Student: The target is the pilus assembly protein PilZ from Gammaproteobacteria: MNNLYSRTWDEKRDFIRMRVDTEITLAVDNSDIKVNGYCRDLSGAGMLIEVEEELTAGATCRTSLPSSNDAFPALDATVKVLRCTQVDENTFQVGAEIVEIAS

The starting minibinder is: SNPFYMNMLSSLSKKVRRIVKKYFKIALNKLKKGKLTPKKSEKILKKILKKAEKDFKKQGNSKKLIFHRLTSIIIAFLFVLPEMQ

Co-folded model of the target and the binder:
């Protein structure tokens, strides 16, 4: 059990976080809804995304974030919407958890 | 001293940072050899992820934490490494 507390410390903190300004496309699972937006914060656990349409908390979306260099593949991930907050007339901030990486 | 690379490292503990730096440098070296294509870069990324997964498992990490650490390597490869080419 003492080893669990050591591992818990590592589990809390050690993944990459970075501010980005990367376009993103989202396809909402079990619907025809597809949106374009911008990823503003990207980490090993999640994303902060700006879109022009409200998304429902709890929804899952297949996302694609292209690299700045076309010799690299896009980041294709499934995310779960944790929160969606309107921050301007046509702008929603979405906090999302990465739950799966494709391929 | 790429600023994305330095920001990437700032939140990592010493032992995780060492693993990330190791595979980031391996990726840089492999991508310098021959022509850079999406298929080559994807192939290199997949090989690096298999090896990194073994290293994270040796640290005794949970499956969820390993997933997030591997996702971090993917992010560095796709969004930081191209800025250093």
């Amino acid at each position: 059990m003492n080893n669990l507390y050591s591992r818990t410390w590592d589990e809390k903190r050690d993944f990459i976080r970075m501010r980005v300004d990367t376009e993103i496309t989202l396809a909402v699972d079990n619907s025809d809804i597809k949106v374009n937006g911008y990823c503003r914060d990207l980490s090993g656990a999640g994303m902060l995304i700006e879109v022009e349409e409200e998304l429902t908390a709890g929804a899952t979306c297949r996302t694609s974030l292209p690299s700045s260099n076309d010799a690299f593949p896009a980041l294709d991930a499934t995310v779960k919407v944790l929160r969606c907050t309107q921050v301007d007339e046509n702008t929603f901030q979405v906090g999302a958890e990465i739950v799966e990486i494709a391929s | 001293s790429n600023p994305f690379y330095m920001n990437m490292l700032s939140s990592l503990s010493k032992k995780v940072r060492r693993i990330v730096k190791k595979y980031f440098k391996i990726a840089l070296n492999k991508l310098k050899k021959g022509k850079l294509t999406p298929k080559k870069s994807e192939k290199i990324l997949k090989k690096i992820l298999k090896k990194a997964e073994k290293d994270f498992k040796k640290q005794g990490n949970s499956k969820k934490l390993i997933f997030h650490r591997l996702t971090s390597i993917i992010i560095a490869f796709l969004f930081v490494l191209p800025e250093m080419q």

Tutor: All structures and effects on binding here come from computational prediction, not laboratory measurement.

Student: What is the expected outcome of the binder mutations L12->K, S62->L and I74->D?

Tutor: Probably much weaker binding than the starting design, our baseline. Binder L12 lies against target D14, F15 and I16, I74 meets target I101, and S62 grazes target E11. The variant has no reliable pose, perhaps because charges replace hydrophobic contacts.

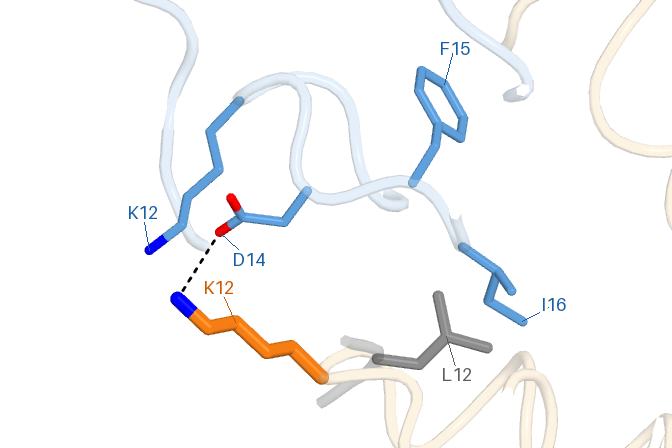
L12->K near target K12, D14, F15 and I16, with the old side chain gray, the new one orange and target residues blue. These views use one predicted model apiece and draw its polar contacts as dashes; the text follows the consensus of the predictions, so the two can differ.

Student: Can F4->D with S72->F be regarded as beneficial?

Tutor: No, it is predicted to be very detrimental. Binder F4, in the first helix, rests on target M18, while S72, in the fourth, hydrogen-bonds to the backbone of target I16. No dependable complex emerges. Aspartate is a poor partner for methionine, and phenylalanine's side chain cannot make serine's bond.

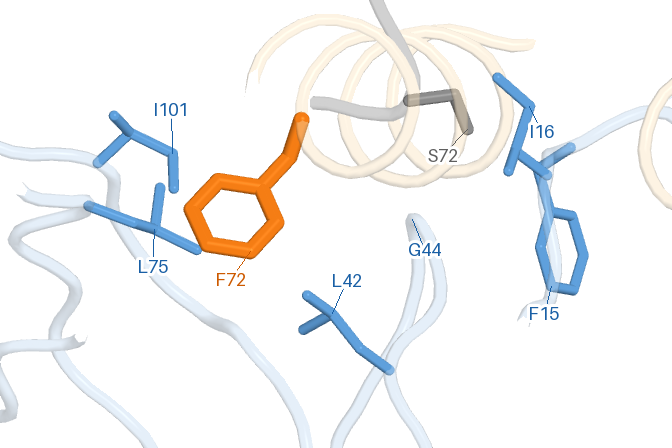
S72->F laid onto the baseline pose, near target F15, I16, L42 and G44.

Student: Is binding lost with N7->Y, S13->R and S62->N?

Tutor: Yes, predicted binding declines sharply. Binder S13, in a loop, touches target W9 and hydrogen-bonds to D14, but the arginine holds no steady contact, nor does N62. The new Y7 only brushes target F15. The pose shifts, and binder V16 and R69 also leave target D14.

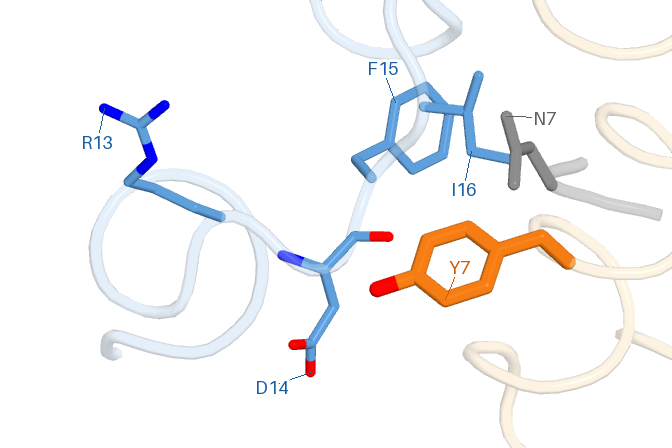
N7->Y near target R13, D14, F15 and I16, with the old binder laid onto the new pose.

Student: With V20->I, T37->S and R69->Y, is predicted binding stronger or weaker?

Tutor: Neither; about equal, so the baseline stays. Binder position 20 stays off the target and 37 still grazes target A71. Tyrosine gives up R69's salt bridge with target D14, but binder N7 and S11 gain contact with target I16, which may compensate.

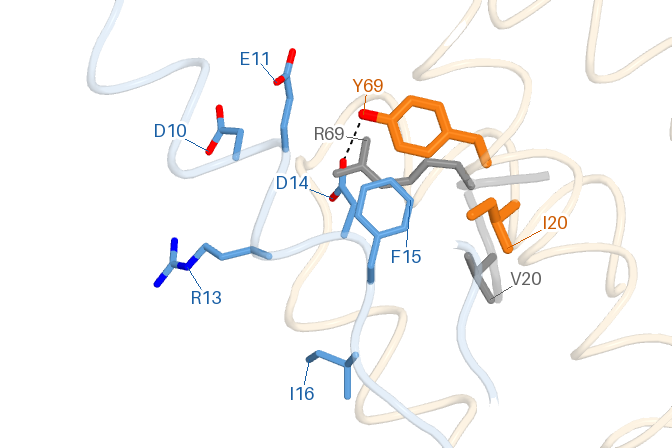
R69->Y and V20->I, with target E11, R13, D14, F15 and I16.

Student: What should we expect from S62->K, H68->S and T71->L?

Tutor: Probably greatly diminished binding. In the baseline, binder H68 covers target G44 and A45 and hydrogen-bonds to the G44 backbone, while T71 fits against target G44 and I101. The variant cannot be placed reliably. Serine may be too short and leucine too bulky here, though the lysine could also contribute.

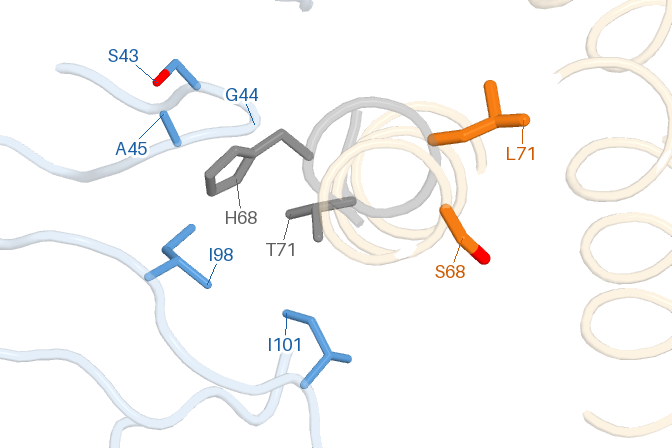
H68->S and T71->L laid onto the baseline pose, near target G44, A45, I98 and I101.

Student: Do K15->H, V16->K and S72->I help engage the target?

Tutor: No, they are predicted to hurt badly, leaving no trustworthy pose. Binder K15 has no steady contact to lose, but V16 leans on target D14. Isoleucine also lacks the hydroxyl that S72 can offer the backbone of target I16.

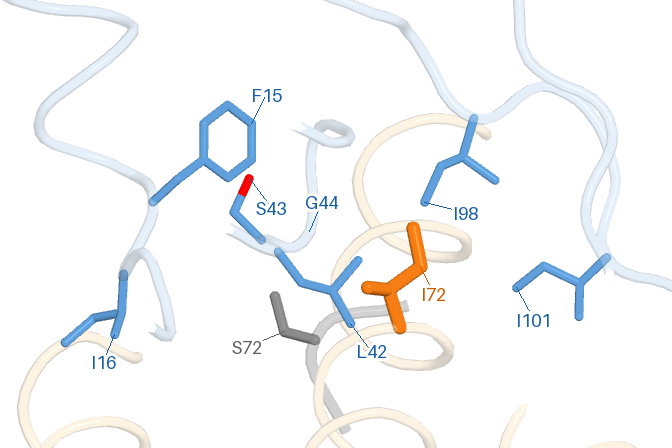
S72->I near target F15, I16, L42 and G44.

Student: Does binding drop with V16->F and F77->M?

Tutor: Yes, steeply, in the prediction. Binder V16 sits against target D14, and F77 against target F72. The variant finds no convincing pose. A ring may crowd position 16, or flexible methionine may replace the aromatic contact poorly.

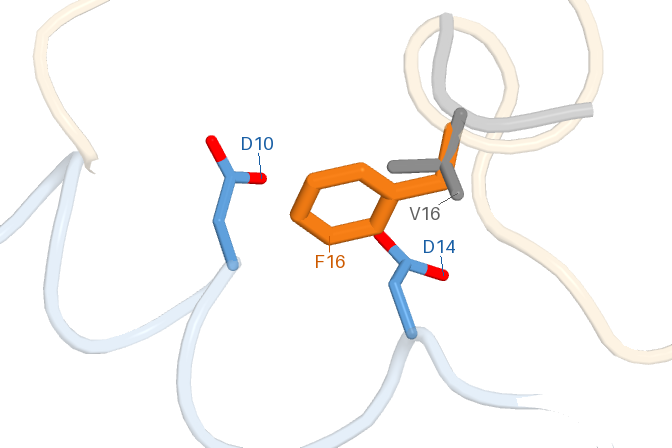
V16->F laid onto the baseline pose, near target D10 and D14.

Student: Stronger or weaker with L36->T, S72->N and F79->V?

Tutor: Much weaker, as modelled, with no reliable pose. Binder L36 covers target A71 and F72, and F79 reaches a hydrophobic patch of target L42, L65 and L75. Smaller side chains may leave both spots underfilled, while asparagine may not reproduce S72's backbone bond.

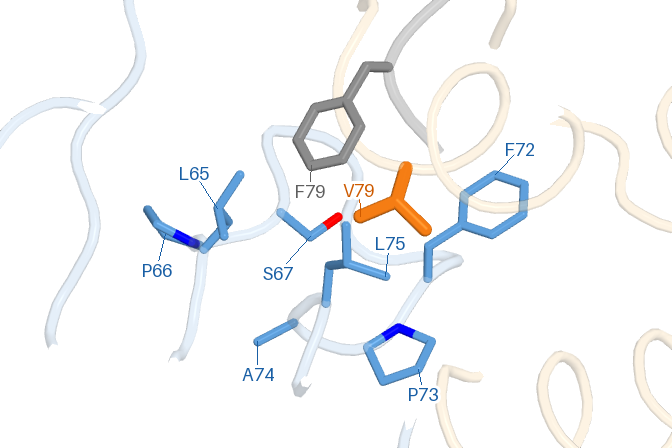
F79->V near target L65, P66, S67 and L75.

Student: What is the likely outcome of E42->L, F77->L and L81->K?

Tutor: Probably far poorer binding. Binder L77 still touches target F72, but K81 leaves that ring for target S68, and L42 has no steady contact. Binder L36 and P38 lose target A71, and L78 loses P73. New backbone hydrogen bonds to the same target loop apparently cannot replace that packing.

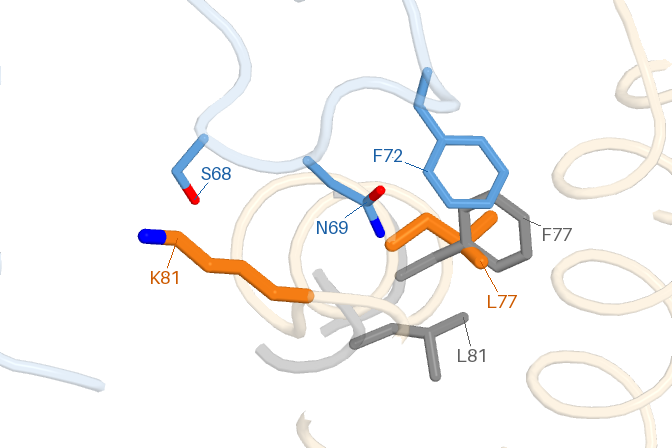
F77->L and L81->K near target S68, N69 and F72.

Student: Are S11->T, S72->A and F79->W beneficial?

Tutor: No, they are predicted to be strongly detrimental, and the pose becomes uncertain. Binder S11 only skims target residues 13 to 16. Alanine removes S72's hydroxyl, and tryptophan may fit the target's leucine patch less well than F79. Large and small replacements for S72 have all fared poorly, though always alongside other mutations.

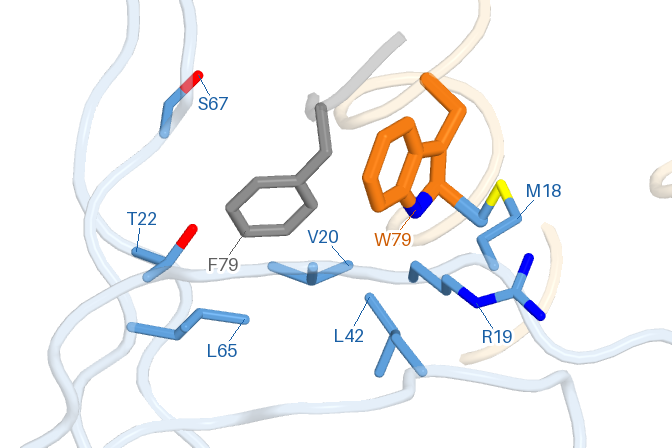
F79->W near target M18, V20, L42 and L65.

Student: Is binding lost with G60->Y and L81->E?

Tutor: Yes, a large decline is predicted, with no dependable pose. Binder L81 lies against target F72, an unlikely home for glutamate. G60 makes no steady contact, but its loop may need glycine's flexibility.

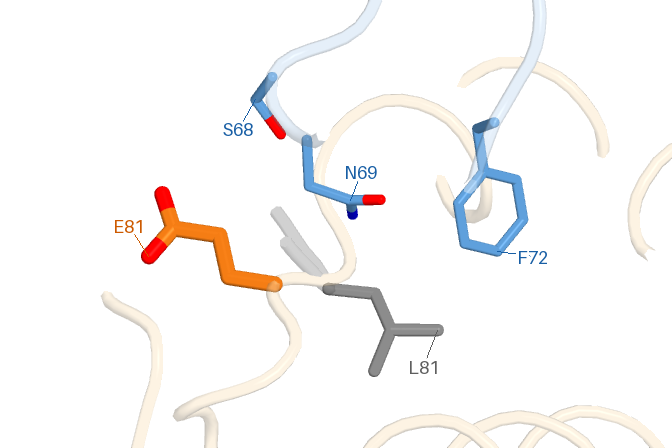
L81->E near target S68, N69 and F72.

Student: Is the variant with S62->A and F77->M stronger or weaker?

Tutor: Far weaker in the prediction, again without a credible pose. Binder S62 hardly reaches target E11, so suspicion falls on the loss of F77's ring beside target F72. Both variants carrying M77 fare poorly, although neither isolates it.

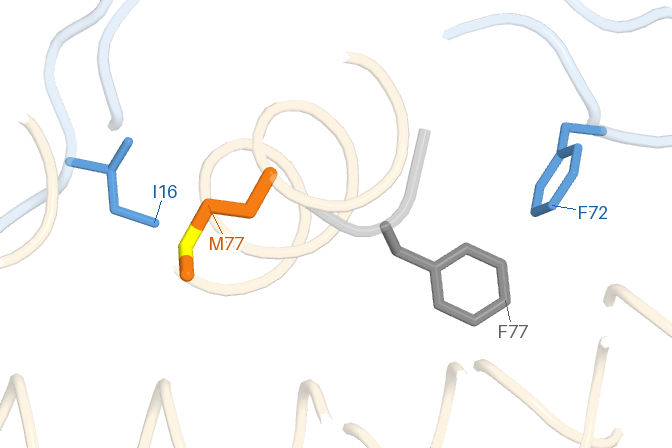
F77->M laid onto the baseline pose, near target I16 and F72.

Student: What outcome is expected for P38->V, L65->K and P82->I?

Tutor: Probably much improved binding, and this becomes the baseline. Binder P38, in the third helix, touches only target A71. Valine also reaches F72 and P73 and forms a backbone-to-backbone hydrogen bond with A71, plausibly using the amide hydrogen that proline lacks. Binder K65 trades leucine's contact with target E11 for a salt bridge to D14, while I82 keeps target N69 but loses F72. Elsewhere, binder N7 takes over from M8 on target I16. The credit cannot be divided from this variant alone.

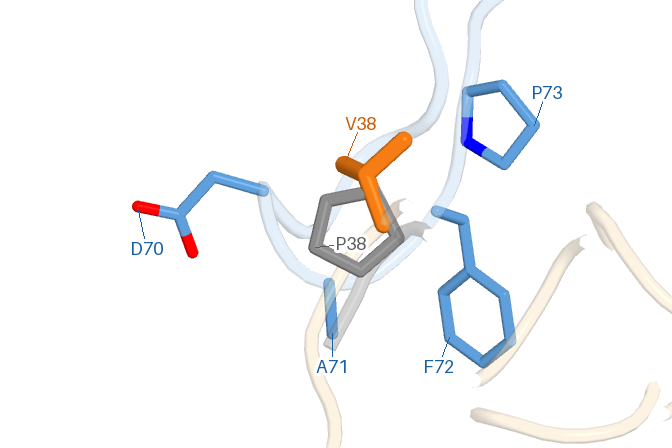
P38->V near target D70, A71, F72 and P73.

Student: Can N7->F, K58->N and F67->L be counted as a gain?

Tutor: No, they are predicted to be inconsequential and are not kept. Binder F7 exchanges asparagine's hydrogen bond to the target R13 backbone for wider packing on D14, F15 and I16. Binder L67 loses target I98 but holds V99, E100 and I101, so a smaller hydrophobe seems adequate on that strand. Position 58 stays clear of the target.

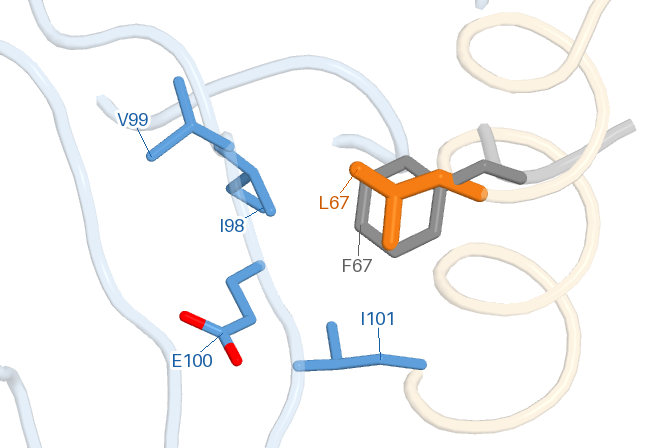
F67->L near target I98, V99, E100 and I101.

Student: Does binding suffer with E42->A and L78->K?

Tutor: No, predicted binding is preserved, and the baseline stands. Binder A42 loses glutamate's contact with target P73. Binder K78 gives up leucine's packing on target F72, P73 and L75, but hydrogen-bonds to the backbones of A74 and S103. Lysine's reach may let it swap one kind of contact for another.

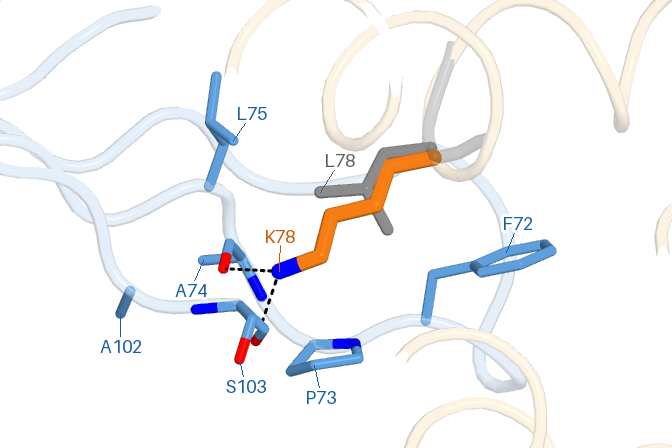
L78->K near target F72, P73, A74, L75 and S103.

Student: Stronger or weaker with F4->L, N7->M and F79->L?

Tutor: Much weaker, by prediction. Binder L79 touches target M18 instead of the L42, L65 and L75 patch. Binder L4 keeps target M18 but loses I16, M7 lacks the backbone bond to target R13, and K65 loses its salt bridge. Valine, tryptophan and leucine at 79 all appear in poor variants, suggesting that phenylalanine's shape matters, though none is tested alone.

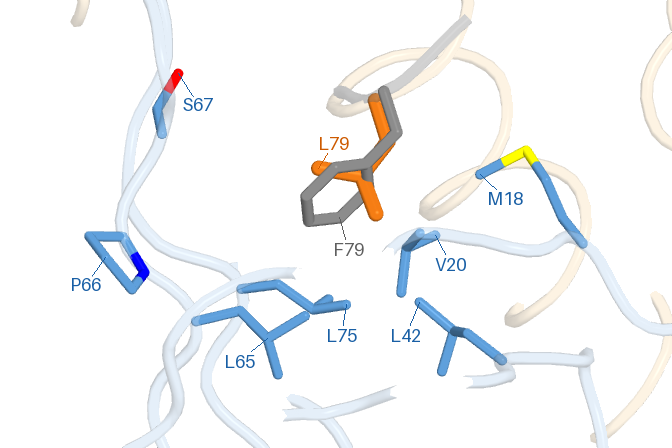
F79->L near target M18, L42, L65 and L75.

Student: What is expected from H68->R and I82->P?

Tutor: Probably improved binding, making this the baseline. Binder R68 keeps histidine's packing on target F15, G44 and A45, and trades a hydrogen bond to the I98 backbone for salt bridges with E11 and E97. Its long, positive side chain seems well suited to reaching those acids. The restored binder P82 regains target F72, and F79 extends to target P66 and S67, so either mutation may contribute.

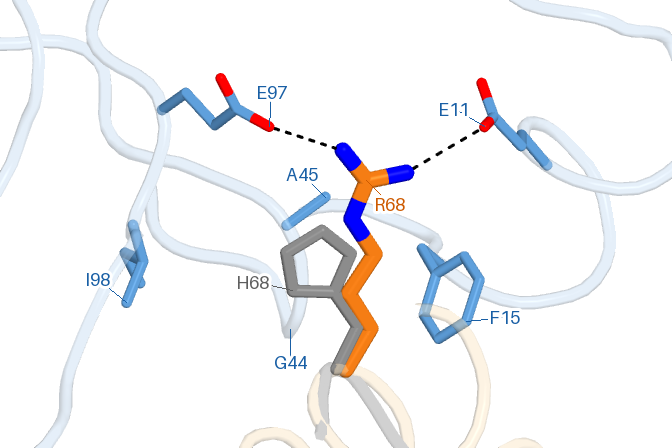
H68->R near target E11, F15, G44, A45 and E97.

Student: Are K65->F and L81->I beneficial?

Tutor: No, predicted binding is about the same, and they are not carried forward. Binder I81 stays on target F72, as leucine does. Binder F65 loses the salt bridge to target D14 and has no steady contact, so that bridge appears dispensable here.

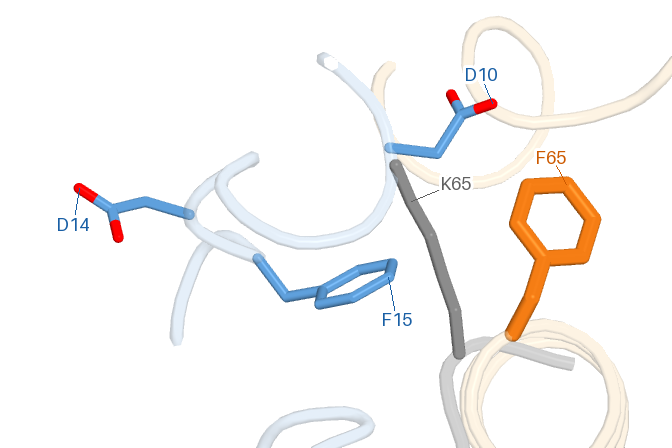
K65->F near target D10, D14 and F15.

Student: Which design is best overall?

Tutor: The one carrying P38->V, L65->K and H68->R, with proline back at 82. It has a confidently modelled interface and far better predicted binding than the start: SNPFYMNMLSSLSKKVRRIVKKYFKIALNKLKKGKLTVKKSEKILKKILKKAEKDFKKQGNSKKKIFRRLTSIIIAFLFVLPEMQ

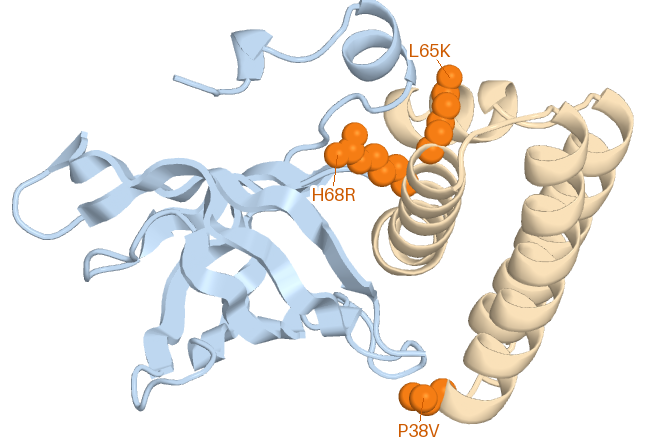
The final complex, with the target pale blue, the binder pale orange and side chains that differ from the start as orange spheres.

Student: What does this target want from a binder?

Tutor: The predictions favor hydrophobic cover for the target loop around A71, F72 and P73, supplied by binder L31, L36, V38, F77, L81 and P82, with a backbone at 38 free to hydrogen-bond. They favor phenylalanine at binder 79 for the target's leucine patch, and F4 against target I16 and M18. The target strand from I98 to I101 accepts phenylalanine or leucine at binder 67.

They also favor positive side chains facing target E11, D14 and E97, particularly arginine at binder 68, supported by K64. The salt bridges from binder 65 and 69 each seem expendable, and 78 tolerates lysine.

They argue against charge at binder 81, methionine at 77, and replacing S72 or F79. Since these mutations all come in combinations, each warning remains an inference.